User: The target is a heat-shock protein from Rhodospirillales: MAAGGDEDRDWQRLDKWLWCARVAKTRADCSRLVARGAVRLNRQPVDKPHAKLRPGDVMTLALGGPERGSVRVWRILALAGRRGPAPEARALYEDLTEPPPGAPPPAAP

The starting binder is a nanobody: QVQLVESGGGLVQAGGSLRLSCAASGFLLRRQSVHWYRQAPGKEREWVAAISSKRGRTHYADSVKGRFTISRDNAKNTVYLQMNSLKPEDTAVYYCNVMIVEGILDYLQYWGQGTQVTVSS

Computed backbone of the complex, before any changes:
């Protein structure tokens, strides 16, 4: 039995989640980022800021514009209750863009 | 050849337990985050749990928190999903998933064949 608010859903508006994850300083900037086509969810381009985002989605995020941008690949781990400090925001997703540095060589157990 | 194989599904009464396994060949699971998903008939695929490649942190969907536990056995190159206090709503095909990022915009996803879990009331 669900009670109250957005906590009952297994999804969140993409623009709100991006803002909570500190992708941009304002929600309006996050909405514009989505509308410009900077985001893919599960390989599909998304241009609606209200698109549904769920834990387990894979997000491709192009930041810094089409010519100089960096691309990030995130797996969503949680929906956001608020825009908290940076460590809380980083816990919302798994960053898969780069492999871990210094991956150990294969070795005996 | 890269493969993921799920096993351990079956029929169980509500309140029961099952342990699912996801065994990998062709790569090392300890270097990858491993995710479990499930899909019930007529429903969209739902994320269930993850164990990260870094520090082995675990994450769970709200619907399974406190009942399911994900773990990794690196010696067997296998990830487990211990499912306790099962409910009929947990009935689904369970899949494990690994994603490997290859290059700046490329990633590959590997899925197992799935293992059926049926929880009777």
């Amino acid at each position: 039995m669900a009670a109250g608010g957005d906590e009952d859903r297994d999804w969140q508006r993409l623009d709100k989640w991006l803002w909570c994850a500190r992708v941009a300083k304002t929600r309006a900037d996050c909405s514009r980022l989505v509308a410009r086509g900077a985001v893919r969810l599960n390989r599909q381009p998304v241009d609606k800021p209200h698109a549904k985002l769920r834990p387990g989605d894979v997000m491709t995020l192009a930041l810094g514009g089409p010519e100089r941008g960096s691309v990030r690949v995130w797996r969503i781990l949680a929906l956001a209750g608020r825009r908290g400090p940076a460590p809380e925001a980083r816990a919302l997703y798994e960053d898969l863009t780069e492999p871990p540095p210094g991956a150990p060589p294969p070795a005996a157990p | 050849q890269v493969q993921l194989v799920e096993s351990g599904g079956g029929l169980v009464q509500a309140g029961g337990s099952l342990r699912l396994s996801c065994a990998a060949s062709g790569f090392l699971l300890r270097r990858q985050s491993v995710h479990w998903y499930r899909q019930a008939p007529g429903k969209e695929r739902e994320w269930v749990a993850a164990i990260s490649s870094k520090r082995g942190r675990t994450h769970y969907a709200d619907s399974v928190k406190g009942r399911f536990t994900i773990s990794r056995d690196n010696a067997k190159n296998t990830v487990y999903l211990q499912m306790n206090s099962l409910k009929p709503e947990d009935t689904a095909v369970y899949y494990c998933n690994v994603m490997i990022v290859e290059g700046i915009l490329d990633y590959l996803q590997y899925w197992g064949q799935g293992t059926q879990v049926t929880v009777s009331s």

How does it sit?

Advisor: The binder's Ser33 and His35 hydrogen-bond to target Glu94, and its His35, Tyr37 and Asn97 to target Arg75. In CDR3, its third binding loop, Met99, Val101, Leu105 and Tyr107 cover target Val58, Leu96, Val71 and Arg43. Numbering is sequential along each chain, with no antibody scheme. All structures and outcomes here are computed predictions, not measurements.

User: Does mutating the binder with H35F+V101I leave binding intact?

Advisor: No, predicted binding is severely impaired, with no reliable pose. Phenylalanine cannot make histidine's hydrogen bonds to target Arg75 and Glu94, a plausible cause, though this step doesn't separate the mutations.

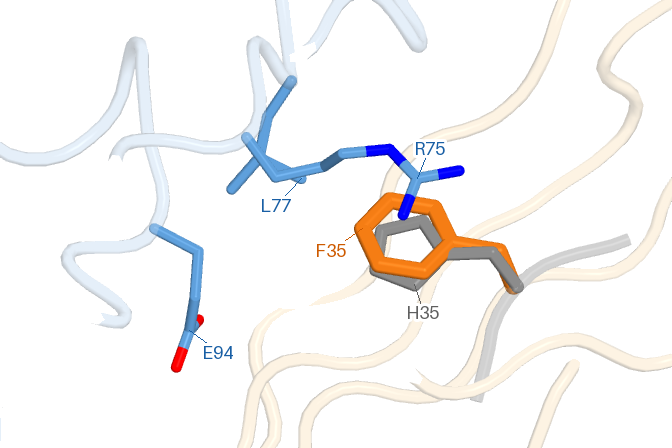
H35F, with the old side chain gray, the new one orange, and target Arg75, Leu77 and Glu94 blue. Here and below, any dashes link polar atoms that lie close in one sampled model; the description keeps to bonds found in a majority of the models.

User: Does S52L cost us anything?

Advisor: No, it brings a large predicted gain and becomes the reference. Serine only grazes target Glu94, whereas leucine rests against it. The pose shifts and binder Glu44 loses its salt bridge to target Arg54, so the added packing seems to outweigh that loss.

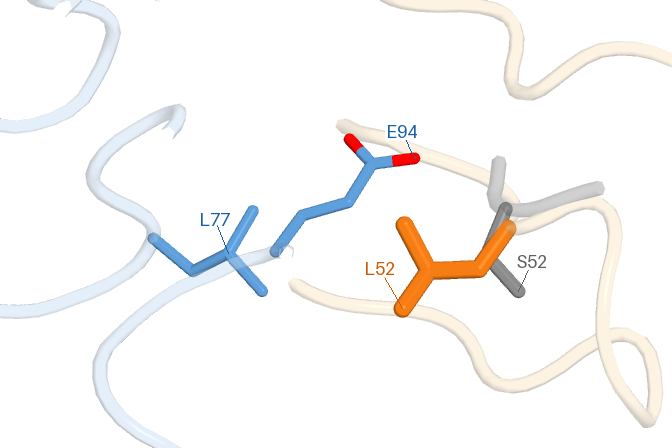
S52L beside target Leu77 and Glu94.

User: Does S33G+Y107F show enhanced affinity over the reference?

Advisor: No, predicted affinity is diminished. Glycine gives up serine's hydrogen bond to target Glu94, while phenylalanine keeps tyrosine's contacts with target Arg43 and Val58. That points to S33G without proving it.

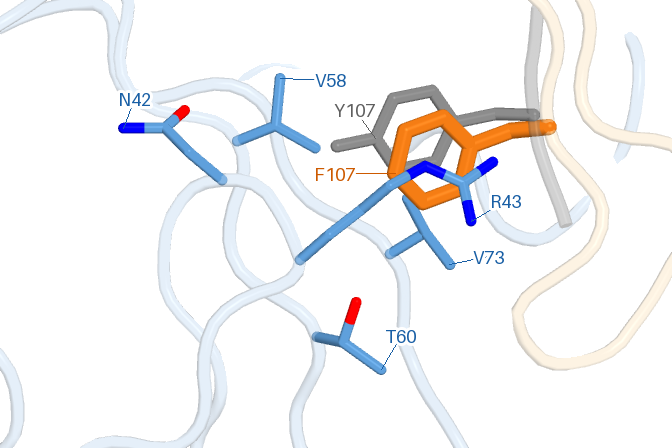
Y107F among target Asn42, Arg43, Val58, Thr60 and Val73.

User: Is H35V expected to increase affinity?

Advisor: No, a large decrease is expected, and the binder has no dependable placement. Valine is short and nonpolar, so it probably cannot replace a histidine that lies against target Arg75 and hydrogen-bonds to Glu94.

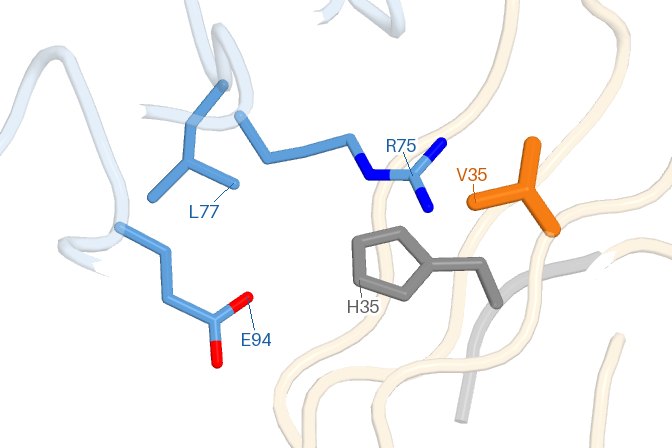
H35V near target Arg75, Leu77 and Glu94.

User: How does L105V+Y107S alter recognition of the target?

Advisor: Predicted recognition worsens sharply, leaving no trustworthy pose. In the reference, the leucine covers target Thr60 and Val71, and the tyrosine target Arg43 and Val58. Shrinking both may remove too much packing, but their shares are unknown.

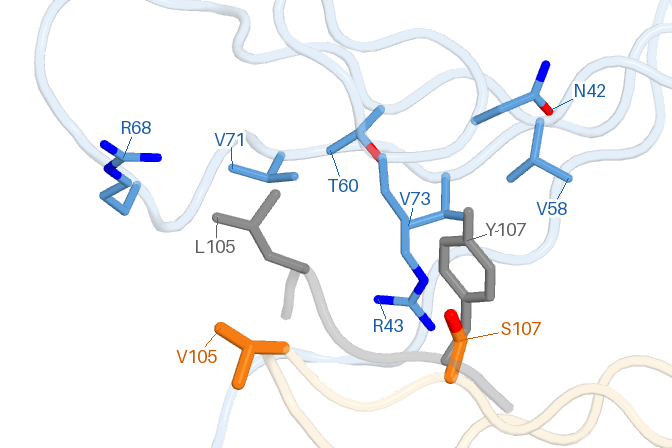
L105V+Y107S laid onto the earlier pose, near target Arg43, Val58, Thr60 and Val71.

User: Does binding survive N97S intact?

Advisor: No, modelled binding is impaired. Asparagine hydrogen-bonds to target Arg75, while serine makes no lasting contact, presumably because it is too short.

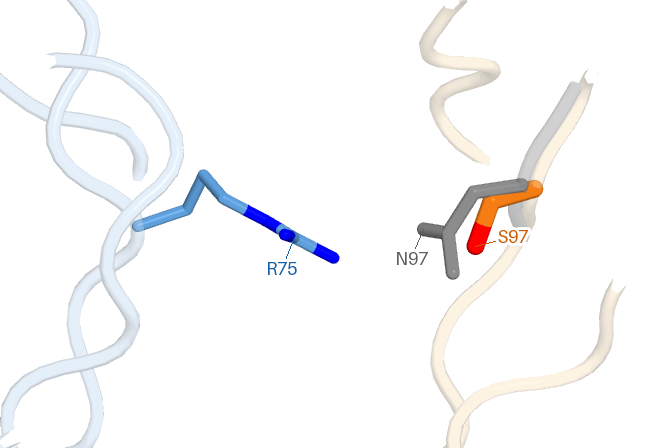
N97S beside target Arg75.

User: Is there a cost to L52K?

Advisor: Yes, much predicted binding is lost. Lysine might seem a natural partner for target Glu94, but it only brushes that residue and Tyr93. Leucine's packing goes, and no salt bridge replaces it.

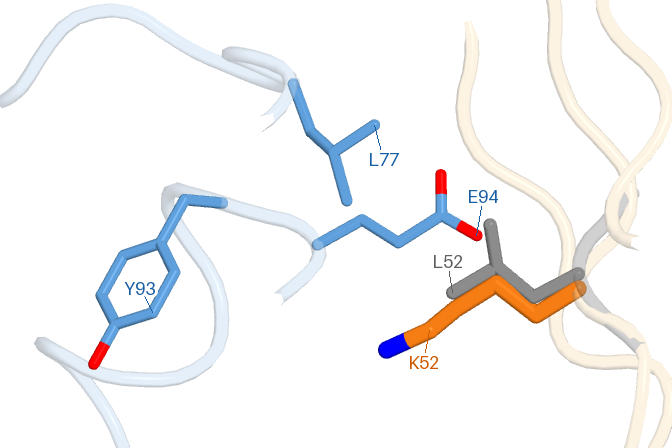
L52K with target Leu77, Tyr93 and Glu94.

User: Does Y107V enhance affinity over the reference?

Advisor: No, computed affinity is diminished. Tyrosine lies against target Arg43 and Val58 and bonds through its backbone to Arg43, while valine merely skims target Arg43 and Val73. A new contact between binder Ser53 and target Pro100 apparently cannot compensate.

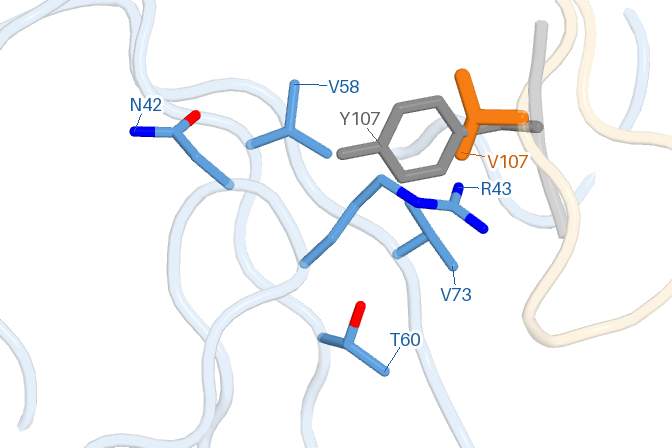
Y107V facing target Arg43, Val58 and Val73.

User: Should we expect higher affinity from L52F?

Advisor: No, a steep drop is expected. No credible pose emerges to explain it, but a rigid ring may be too bulky where leucine fits against target Glu94.

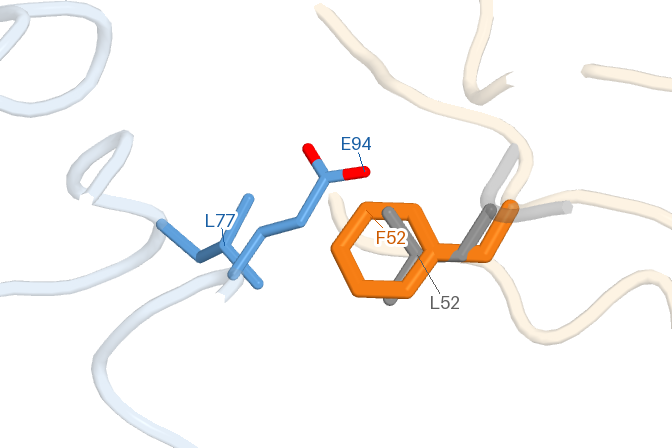
L52F laid onto the earlier pose, beside target Leu77 and Glu94.

User: What does H35S do to recognition?

Advisor: It becomes much worse in the prediction. Serine hydrogen-bonds to target Arg75 but loses histidine's packing there and its bond to target Glu94. The pose shifts, bringing binder Arg31 against target Pro104. Polarity alone seems insufficient at this position.

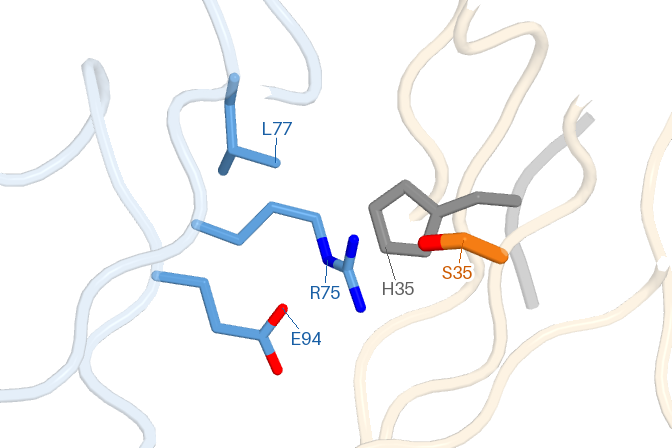
H35S with target Arg75, Leu77 and Glu94.

User: Does V101Y leave binding intact?

Advisor: No, predicted binding is badly impaired, and the placement becomes uncertain. Valine nestles against target Val73 and Leu96, a nonpolar patch that probably lacks room for tyrosine.

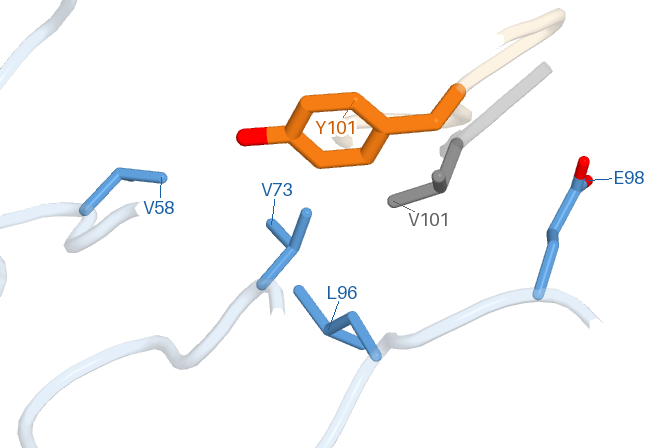
V101Y laid onto the earlier pose, near target Val58, Val73, Leu96 and Glu98.

User: Does M99L+E102D cost any binding?

Advisor: No, it gains predicted binding, and both mutations join S52L in the reference. Leucine touches target Val58, Arg75 and Leu96 just as methionine does, and neither acid at binder position 102 holds a contact. The less flexible leucine may fit better, but the contacts don't explain the gain.

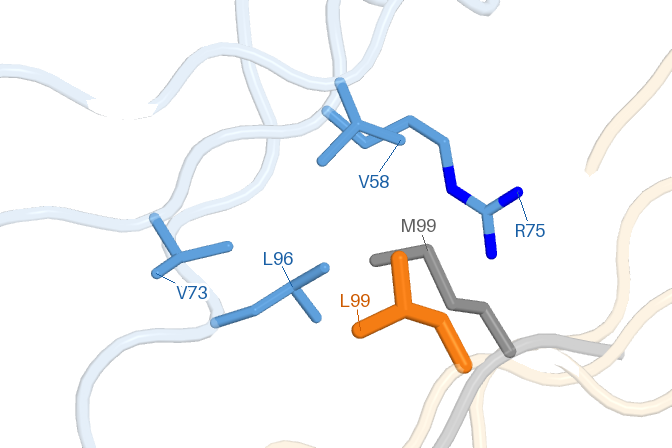
M99L among target Val58, Val73, Arg75 and Leu96.

User: Does the Y107L variant show enhanced affinity?

Advisor: No, modelled affinity falls. Leucine keeps the backbone bond and packing with target Arg43 but trades target Val58 for Val73. The pose moves, and binder Asp106 loses its salt bridge to target Arg43, suggesting that the ring helps position the loop.

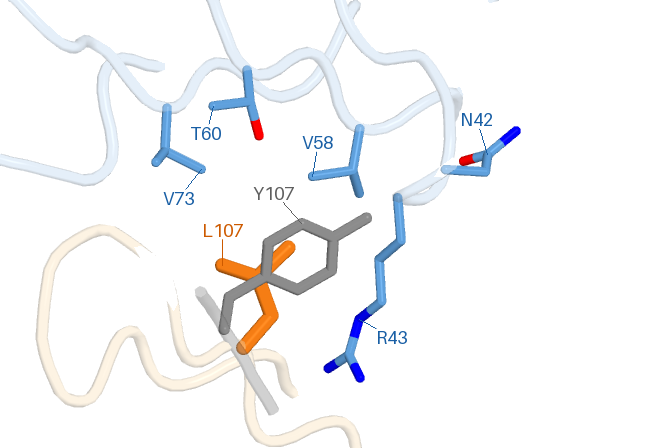
Y107L near target Arg43, Val58 and Val73.

User: Is N97D+Y107F expected to raise affinity?

Advisor: No, a large decrease is expected. Aspartate turns the hydrogen bond with target Arg75 into a salt bridge, and phenylalanine retains tyrosine's contacts, so the contacts offer no explanation. Burying a charge may be costly, or the missing hydroxyl may matter.

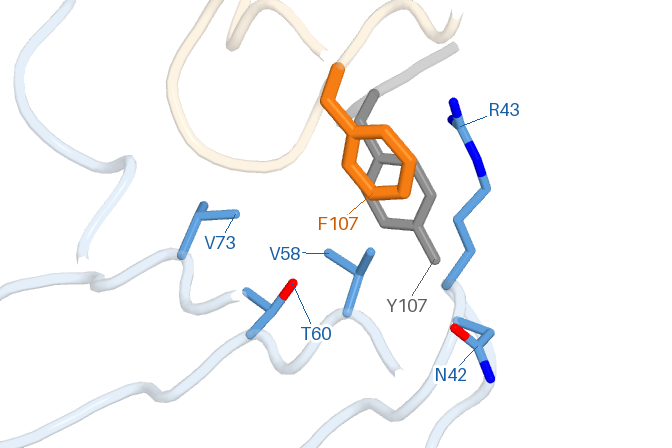
Y107F beside target Arg43, Val58 and Val73.

User: How does L105G+Q109E change recognition?

Advisor: Predicted recognition improves, and the reference takes on both mutations. Glutamine hardly reaches target Val58, whereas glutamate forms a salt bridge with target Arg43. Glycine exchanges leucine's packing against target Val71 for glancing contacts. The bridge plausibly drives the gain, though neither mutation is tested alone.

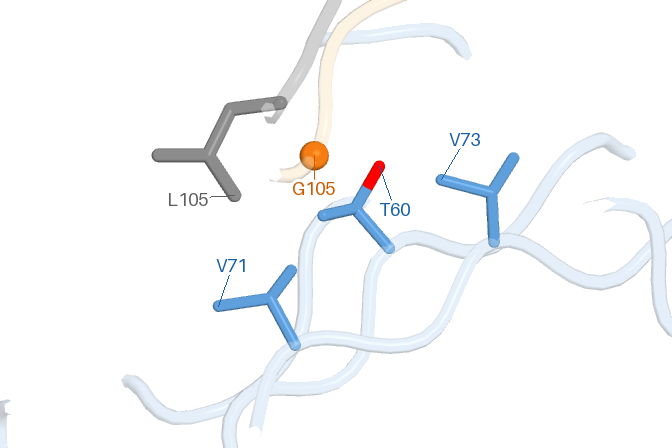
L105G with target Thr60, Val71 and Val73.

User: Does V101I preserve binding?

Advisor: Yes, predicted binding is essentially untouched, and the reference keeps valine. Both side chains meet target Val73 and Leu96, although binder Arg31 loses contact with target Ala103. This tolerance suggests that H35F is the damaging half of the earlier pair.

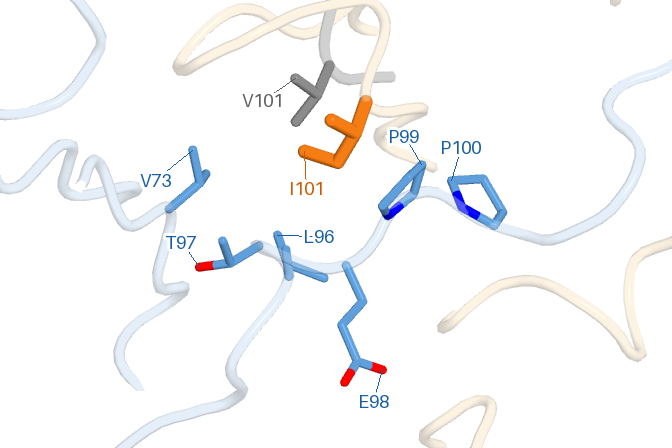
V101I near target Val73, Leu96 and Glu98.

User: Does K54R+D102E cost us anything?

Advisor: No cost; predicted binding holds about level, and the reference stays. Arginine touches target Pro101 more lightly than lysine does, and binder position 102 still has no steady partner. Both swaps preserve charge, apparently at the interface's margin.

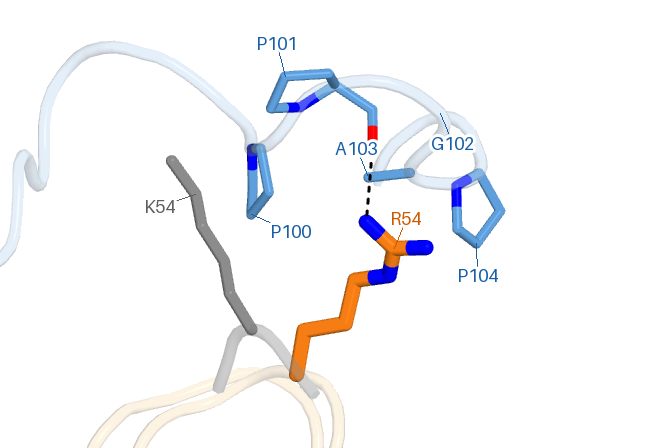
K54R, with the old binder laid onto the new pose, beside target Pro100 through Pro104.

User: Which design is best overall?

Advisor: The one carrying S52L+M99L+E102D+L105G+Q109E: QVQLVESGGGLVQAGGSLRLSCAASGFLLRRQSVHWYRQAPGKEREWVAAILSKRGRTHYADSVKGRFTISRDNAKNTVYLQMNSLKPEDTAVYYCNVLIVDGIGDYLEYWGQGTQVTVSS

It is predicted to bind far better than the start, with a confidently modelled interface.

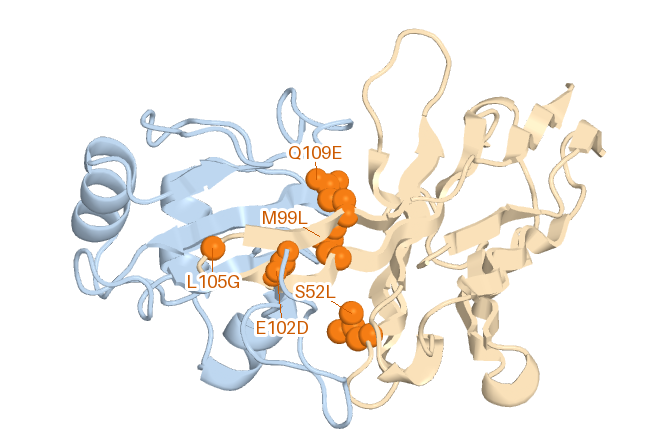
The final complex, with the target pale blue, the binder pale orange and side chains that differ from the start as orange spheres.

User: What does this target want from a binder?

Advisor: The predictions favor a precise polar core, with binder Ser33, His35, Tyr37 and Asn97 hydrogen-bonding to the target's Arg75 and Glu94. Histidine bridges the two, and no replacement tried matches it.

Around that core they favor medium-sized nonpolar side chains: binder Leu52 against target Leu77 and Glu94, binder Leu99 against target Val58 and Leu96, and valine or isoleucine at binder position 101 against target Val73 and Leu96. Target Arg43 is best served by the binder's Tyr107 together with two acids, Asp106 and Glu109. With that glutamate present, binder position 105 can be glycine.

In the binder, the predictions argue against replacing His35, shortening Asn97, putting rings at 52 or 101, placing lysine at 52, or shrinking Tyr107. They also caution against adding a charge just because an opposite one is nearby: a new salt bridge accompanies a gain at target Arg43 but a large loss at target Arg75.